Designing a nanobody against a DUF3859 protein

The target is a DUF3859 domain-containing protein from Bacillales, and the sequence used here may be just one domain of it.

Target sequence: MDTDAQVVVQFEFRRITGVHPVTVVWHAPNKKIAQVSEHLLFADEENESVRMWFWLDLNQEDRQKMLGNWKIQLLIDGDYILEDTFAVHHMELYSSDGQALEI

The site lies mostly on strands, where nonpolar target residues such as P21, V25, V36, L40 and L75 sit among polar ones such as E38, Q73 and D79. Loops contribute K31 to I33, D77 and G78.

The binder is a 116-residue nanobody, with binding loops CDR1, CDR2 and CDR3.

Starting design: QVQLVESGGGLVRTGGSLRLSCAASGSTLYPYIVKWYRQAPGLQREWIATIYVREYSSYASSVEGRFTGSRENEETVYLYLNNLEPEDTAVYYCEVIDLVESKKYWGQGTQVTVSS

The predicted pose of the binder on its target:
């Protein structure tokens, strides 16, 4: 049972200062929006870049809805910046030492 | 066809209040992120507020503390205009970003007039 499985994405922001709401939209394989993540980016003038992490928790009750091709959109200050895709094929359970366990 | 409709404008005296609304007409468009702009005669359109997906909102310094956005139901976003001044006279527009289609929709505007 893999209740802790996550998809994690990282974005690196360069040449940005101040406080900016960052929105990440997660489109499920059925084309519906499954999650909207929103966090404040904070950067002062001395930051060359800022990294932010966003995650999607995968849940066994929703496993069938989670398998397939996902789309992720990134917005800064409510403005579209980019999008990307990823696929979820099969979630594997692993031990605490990282060994994959098939279910 | 999806069309945005701003409403709630009108004539008020200095110090008065209005509630503007932004809603989709003809279909269900969920207003995940709503931006408000205004345009006074002879001036360029000015950003004044952004109402984000969650509870966060941002405001231009000219209206911060006086204007407040609210999501009171799933289909309509409101902008409360308080302590209005003659300089707030403008046509107010909302812009909604359809995150499913990656498209922006723009309303026809609602007139706000503030008298002395």
């Amino acid at each position: 049972m893999d209740t802790d499985a996550q998809v994690v994405v990282q974005f690196e922001f360069r040449r940005i200062t101040g406080v900016h709401p960052v929105t990440v939209v997660w489109h499920a394989p059925n084309k519906k929006i499954a999650q909207v993540s929103e966090h404040l980016l904070f950067a002062d003038e001395e930051n060359e870049s800022v990294r932010m992490w966003f995650w999607l928790d995968l849940n066994q009750e929703d496993r069938q809805k989670m398998l397939g091709n996902w789309k992720i959109q990134l917005l800064i200050d409510g403005d579209y910046i980019l999008e990307d895709t990823f696929a979820v094929h099969h979630m594997e359970l692993y031990s605490s030492d990282g060994q994959a366990l098939e279910i | 066809q999806v069309q945005l409709v701003e409403s709630g404008g009108g004539l008020v005296r200095t110090g008065g209040s209005l509630r503007l609304s932004c809603a989709a007409s003809g279909s269900t468009l969920y207003p995940y992120i709503v931006k408000w702009y205004r345009q006074a005669p002879g001036l360029q359109r000015e950003w004044i507020a952004t109402i984000y997906v969650r509870e966060y909102s941002s405001y231009a310094s000219s209206v911060e503390g006086r204007f407040t956005g609210s999501r009171e139901n799933e289909e309509t976003v409101y902008l409360y205009l308080n302590n209005l001044e003659p300089e707030d006279t403008a046509v107010y527009y909302c812009e909604v970003i359809d995150l499913v289609e990656s498209k922006k929709y723009w309303g026809q505007g609602t007139q706000v007039t503030v008298s002395s």

Residues are numbered sequentially along each chain, not by an antibody scheme. All structures and binding changes here are computer predictions, with nothing measured in the lab. Each variant is made from the best design so far and compared with it.

1. What happens with S to A at position 57, in CDR2? The binder's S57 has no steady contact with the target. The substitution is predicted to be tolerated, with no clear gain, and is not kept. A57 makes no steady contact either, though binder V53 now touches target E38. The lost hydroxyl probably contributes little.

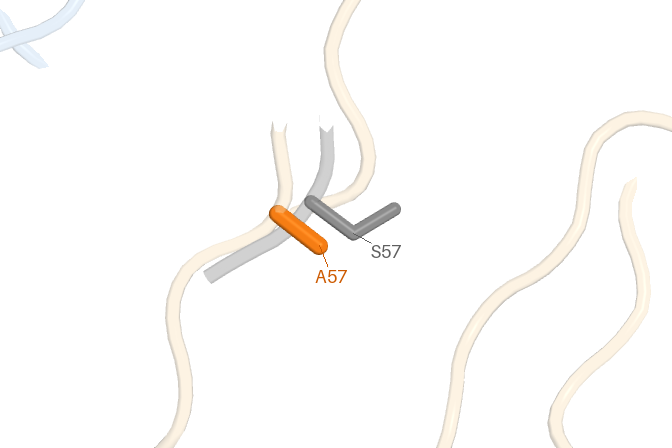
S to A at position 57 has no target residue near enough to draw; close-ups show the old side chain in gray, the new one in orange and target residues in blue. In every panel, a dashed line is a polar contact in that particular model; some don't hold up in repeat predictions, and the text doesn't count them.

2. How does R to K at position 54 fare? The binder's R54, in CDR2, forms a backbone hydrogen bond with target E38. Computed binding stays about level, so arginine remains. K54 preserves the bond and also packs against E38. A bond made through the backbone plausibly survives an exchange between two long, positive side chains.

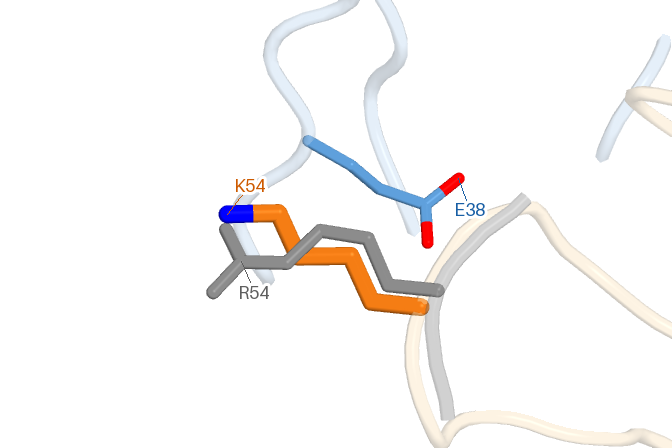
R to K at position 54 is shown with target E38.

3. What does Y to R at position 52 do? In CDR2, the binder's Y52 rests against target P21, E38 and D77. Computed binding goes down sharply, and the variant is dropped. No reliable bound arrangement emerges, so there are no new contacts to inspect. Arginine might seem suited to two acidic neighbours, but the broad ring of tyrosine probably matters more than an opposite charge.

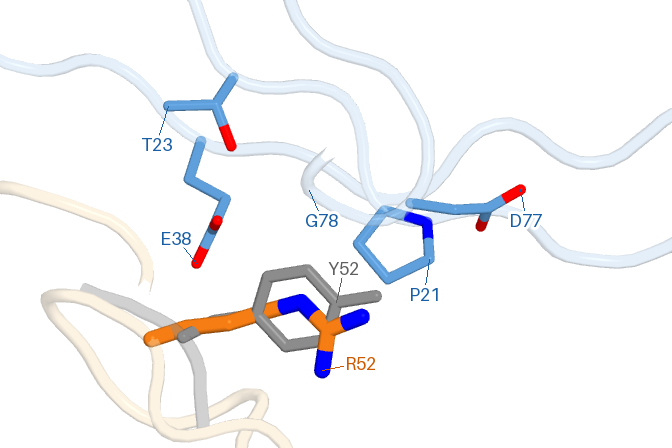
Y to R at position 52 is shown with target P21, T23, E38, D77 and G78.

4. What follows from I to Q at position 33? The binder's I33, in CDR1, lies against target G78. This substitution is predicted to be damaging and is set aside. The complex cannot be modelled with confidence. Glycine has no side chain to pair with an amide, so a nonpolar neighbour may suit it better.

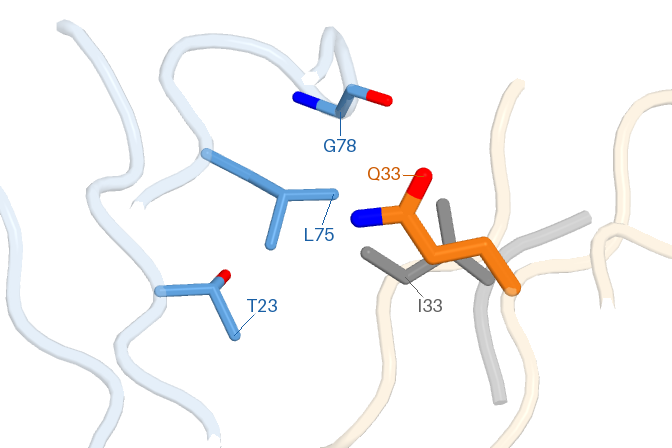
I to Q at position 33 is shown with target T23, L75 and G78.

5. And what of I to N at position 33? This puts a shorter amide in place of the binder isoleucine that touches target G78. Computed binding goes down again, so isoleucine stays. The binder's placement is uncertain here too. Since both amide lengths fare poorly, the likely trouble is polarity or the loss of isoleucine's branched shape.

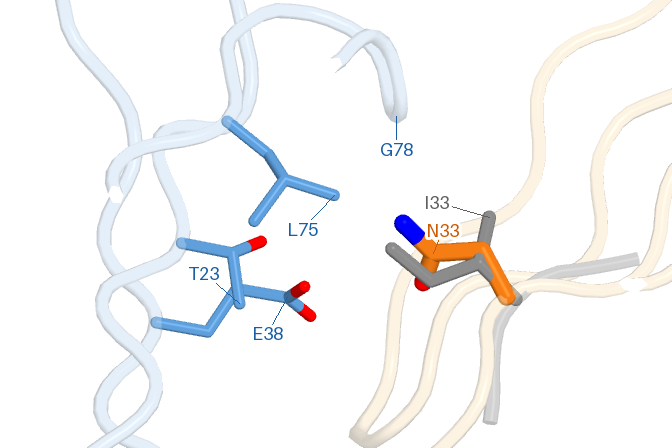
I to N at position 33 is shown with target T23, E38, L75 and G78.

6. What is the effect of L to S at position 99, in CDR3? The binder's L99 nestles against target V25 and L75 and makes a backbone hydrogen bond with Q73. The change is predicted to be damaging and is not carried forward. It yields no dependable model of the complex. Small, polar serine would presumably leave that hydrophobic patch poorly covered.

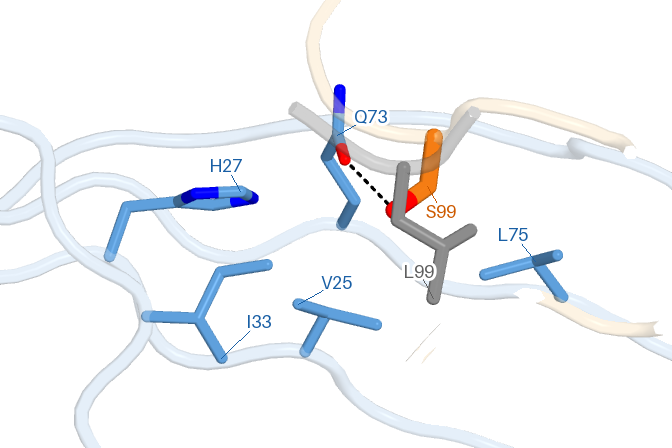
L to S at position 99 is shown with target V25, H27, I33, Q73 and L75.

7. How do Y to K at position 52 and R to H at position 54 work together? Binder Y52 touches target P21, E38 and D77, while binder R54 has its backbone bond with E38. Computed binding goes down steeply, and both are discarded. No trustworthy pose is found. Losing the ring at 52 could be enough, judging by variant 3, but histidine's share cannot be separated.

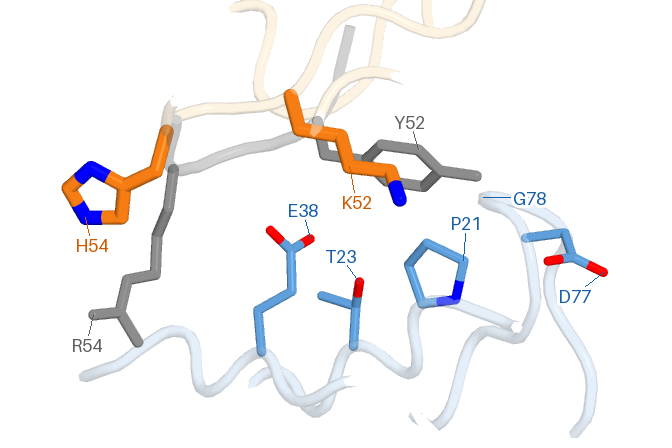
Y to K at position 52 and R to H at position 54, laid onto the earlier design's pose, are shown with target P21, T23, E38, D77 and G78.

8. What about R to E at position 54 with L to I at position 99? Binder R54 bonds through the backbone with target E38, and binder L99 contacts target V25, L75 and Q73. The pair is predicted to be damaging, so neither is kept. The binder has no well-defined placement. Repulsion between the new glutamate and target E38 is a plausible cause, though this variant does not isolate it.

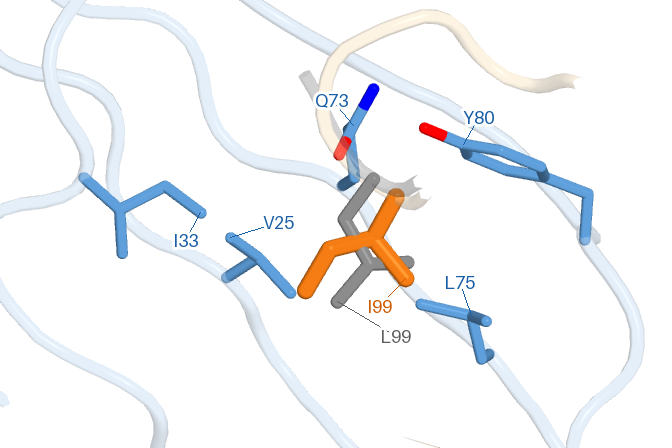
L to I at position 99, one of the two substitutions, is shown with target V25, I33, Q73, L75 and Y80.

9. What comes of S to D at position 102? The binder's S102, in CDR3, hydrogen-bonds to target Q73. Computed binding hardly moves, and serine stays. D102 has no steady contact with the target, which suggests that this hydrogen bond is dispensable.

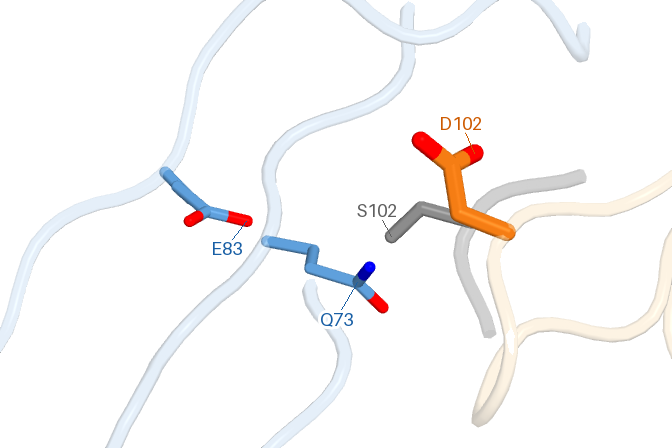
S to D at position 102 is shown with target Q73 and E83.

10. How does the design respond to L to T at position 99? The binder's leucine covers target V25 and L75 and has a backbone bond with Q73. Computed binding goes down, and leucine is retained. The prediction does not settle on a convincing complex. Threonine has one more methyl group than serine, but is probably still too small and polar for this patch.

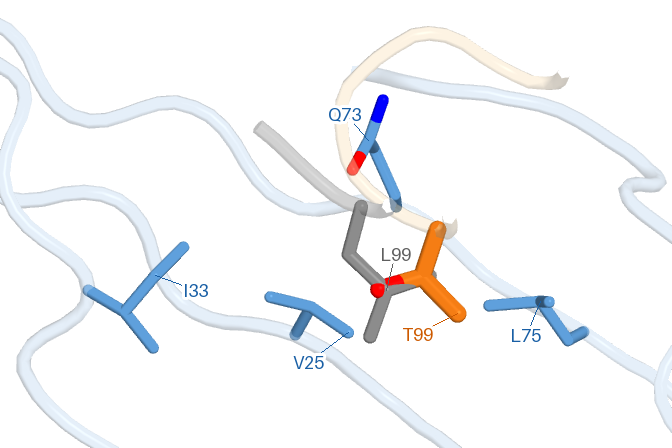
L to T at position 99 is shown with target V25, I33, Q73 and L75.

11. What if L to I at position 99 comes with S to I at position 102? Both original residues hydrogen-bond with target Q73, and binder L99 also packs against target V25 and L75. The combination is predicted to be tolerated but no better, and is not adopted. Binder I99 still covers V25 and L75, while both bonds to Q73 disappear. The pose shifts: binder P31 replaces Y32 against target I33 and V36, binder R54 packs against target E38, and binder K35 stops packing against target G78. Hydrophobic bulk at 99 seems to be what counts, which points tentatively to the glutamate as the problem in variant 8.

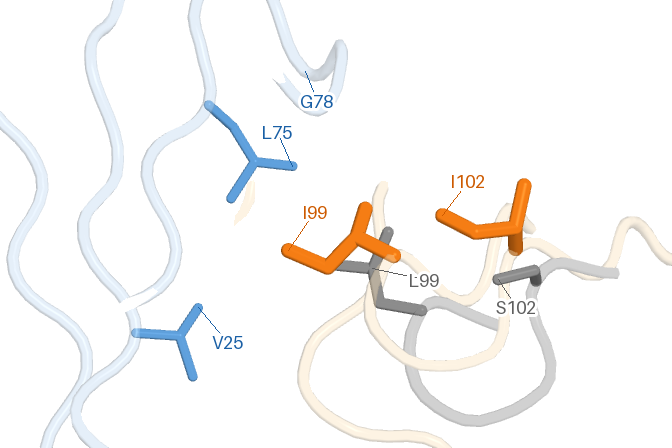
L to I at position 99 and S to I at position 102 are shown with target V25, L75 and G78, with the old binder laid onto the new pose.

12. What does R to L at position 54 bring? The binder's arginine meets target E38 through a backbone hydrogen bond. Computed binding goes up by a large margin, making this the best design so far. L54 keeps the bond and packs against E38. Binder P31 takes over from Y32 against target I33 and V36, binder D98 gains a backbone bond with target Y80, and binder I33 leaves target G78. Lysine also packed against E38 without a gain, so that contact alone is no explanation. A shorter, uncharged side chain may let the loops seat better.

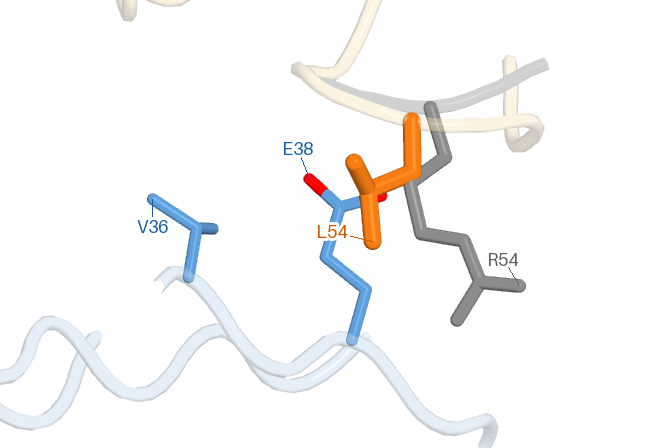
R to L at position 54 is shown with target V36 and E38.

13. What happens with P to Y at position 31 plus I to L at position 97? Binder P31, in CDR1, sits against target I33 and V36, while binder I97, in CDR3, only grazes target G78 and Y80. The pair is predicted to be advantageous, and both join L54 in the best design so far. Y31 covers the same two residues as proline, and L97 packs against target Y80. Binder I33 returns to target G78, while binder D98 loses its bond with Y80. Fuller nonpolar contact is a likely reason, but neither substitution can be credited alone.

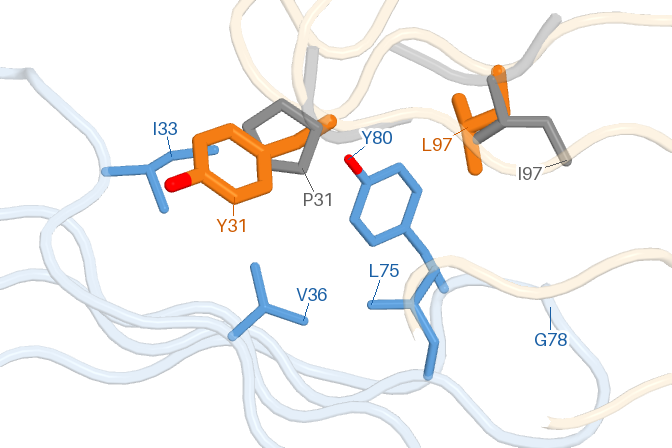
P to Y at position 31 and I to L at position 97 are shown with target I33, V36, L75, G78 and Y80.

14. How does Y to L at position 52 turn out? The binder's Y52 now lies against target P21 and D77. Computed binding goes down, so tyrosine stays. L52 touches P21 and E38 but not D77, and binder E55 gains a backbone bond with target E38. Being hydrophobic is apparently not enough, and the ring's reach and flat shape probably help.

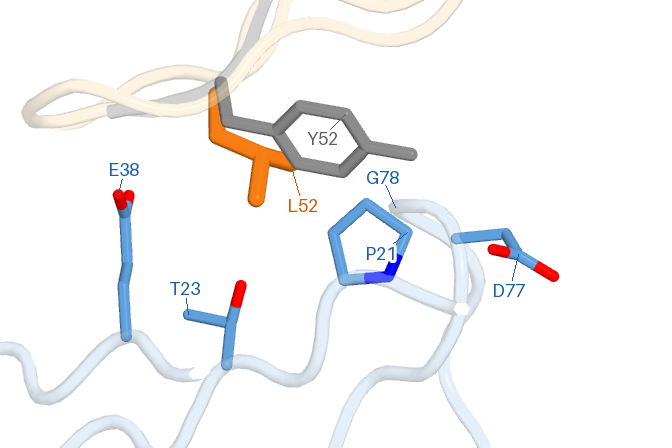
Y to L at position 52 is shown with target P21, T23, E38, D77 and G78.

15. What is the result of Y to S at position 56? In CDR2, the binder's Y56 spreads across target P21, E38, H39 and L40. The substitution is predicted to be damaging and is left behind. S56 merely brushes E38. Serine keeps a hydroxyl, so the loss most likely reflects the missing ring and the surface it covered.

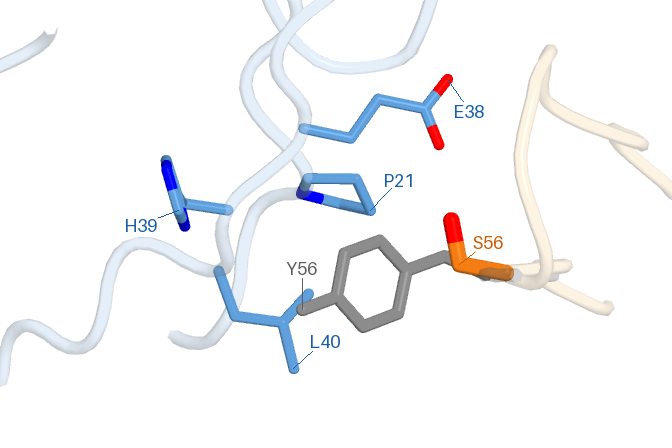
Y to S at position 56 is shown with target P21, E38, H39 and L40.

16. What does V to N at position 53 do? The binder's V53, in CDR2, packs against target V36 and shares a backbone hydrogen bond with E38. Computed binding goes down a long way, and valine is retained. No reliable complex is predicted. Asparagine would put a polar group against a hydrophobic one, and might also disturb the backbone pairing that valine's strand-favoring shape supports.

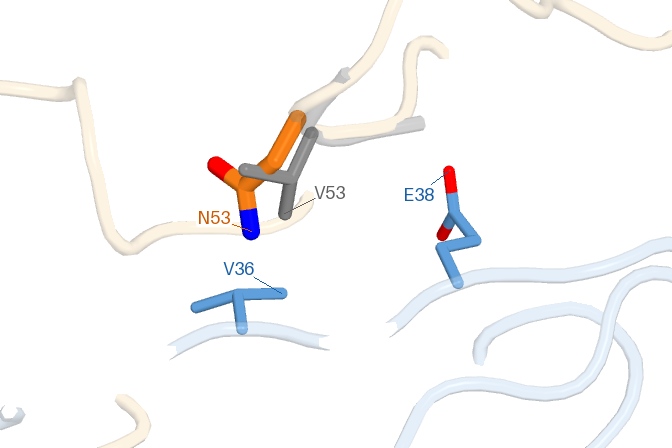
V to N at position 53 is shown with target V36 and E38.

17. Where does Y to D at position 52 lead? The binder ring being replaced touches target P21 and D77. This is predicted to be severely damaging and is not kept. D52 hydrogen-bonds to target T23 but presses against the like-charged E38. Binder E55 and Y56 gain backbone bonds with E38 and binder S58 meets target P21, while binder L99 loses target V25 and binder V100 loses target I33. Repulsion, the missing ring and loosened CDR3 packing probably outweigh the new bonds.

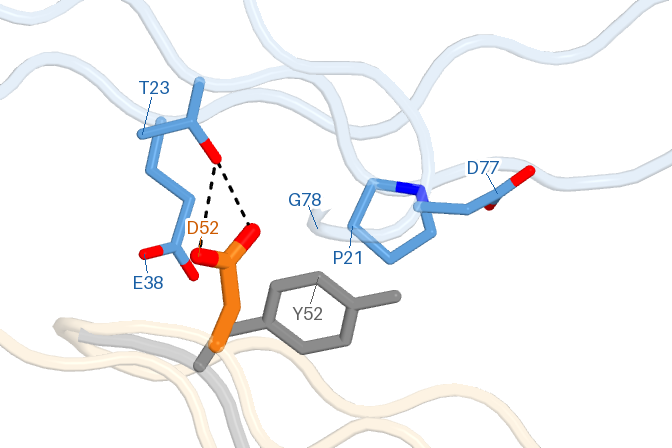
Y to D at position 52 is shown with target P21, T23, E38, D77 and G78.

18. What follows from V to Q at position 100? The binder's V100, in CDR3, leans on target I33. Computed binding goes up, and this becomes the best design so far. Q100 still packs against target I33 and adds hydrogen bonds to the backbone of target K31 and I33, while the binder's own I33 loses contact with target G78. Glutamine seems long enough to keep the packing while its amide reaches the loop's backbone.

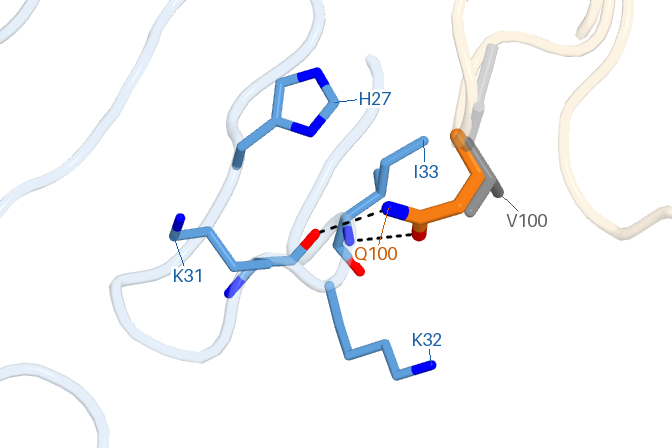
V to Q at position 100 is shown with target H27, K31, K32 and I33.

19. How does S to N at position 58 fare? The binder's S58, in CDR2, makes only glancing contact with target P21. The substitution is predicted to be tolerated, with no clear benefit, so serine stays. N58 is similarly peripheral, and binder Y56 loses its contact with P21. This position probably lies too near the rim to contribute much.

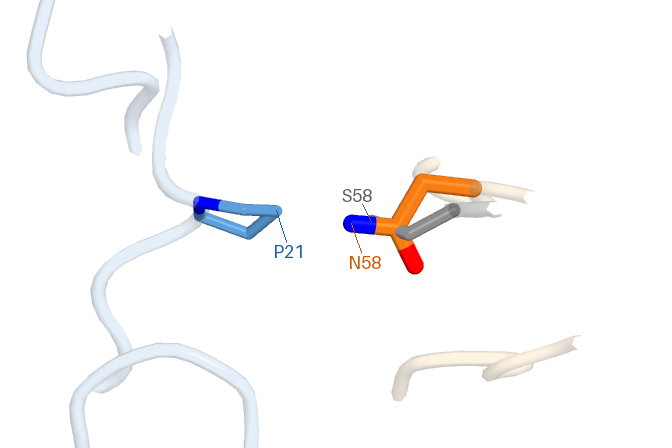
S to N at position 58 is shown with target P21.

The best design overall is variant 18, which carries R to L at position 54, P to Y at 31, I to L at 97 and V to Q at 100. Its computed binding is far above that of the start, and its interface is predicted with confidence.

Final design: QVQLVESGGGLVRTGGSLRLSCAASGSTLYYYIVKWYRQAPGLQREWIATIYVLEYSSYASSVEGRFTGSRENEETVYLYLNNLEPEDTAVYYCEVLDLQESKKYWGQGTQVTVSS

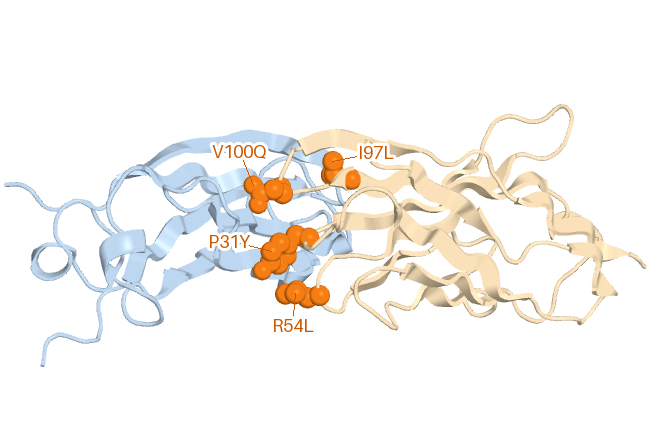
The whole final complex is shown with the target in pale blue, the binder in pale orange and the side chains that differ from the start as orange spheres.

What does this target want from a binder? In CDR2, the predictions favor tyrosine at 52 against target P21 and D77, valine at 53 against V36, leucine at 54 beside E38, and tyrosine at 56 reaching to L40. Backbone hydrogen bonds tie this loop to target E38.

In CDR3, they favor a sizeable hydrophobic side chain at 99 over target V25 and L75, and glutamine at 100 to bond with the target's loop backbone. Binder Y31 against target I33 and V36 and binder L97 against target Y80 are favored as a pair. Binder K35 keeps a salt bridge with target D79 and a bond to the backbone of D77, though no variant tests it. Binder positions 57, 58 and 102 appear permissive.

The predictions argue against charges or leucine at binder position 52, small polar residues at 53, 56 and 99, amides at 33, and probably an acid at 54. Despite the site's acidic residues, they favor well-fitted nonpolar surfaces and backbone hydrogen bonds over added positive charge.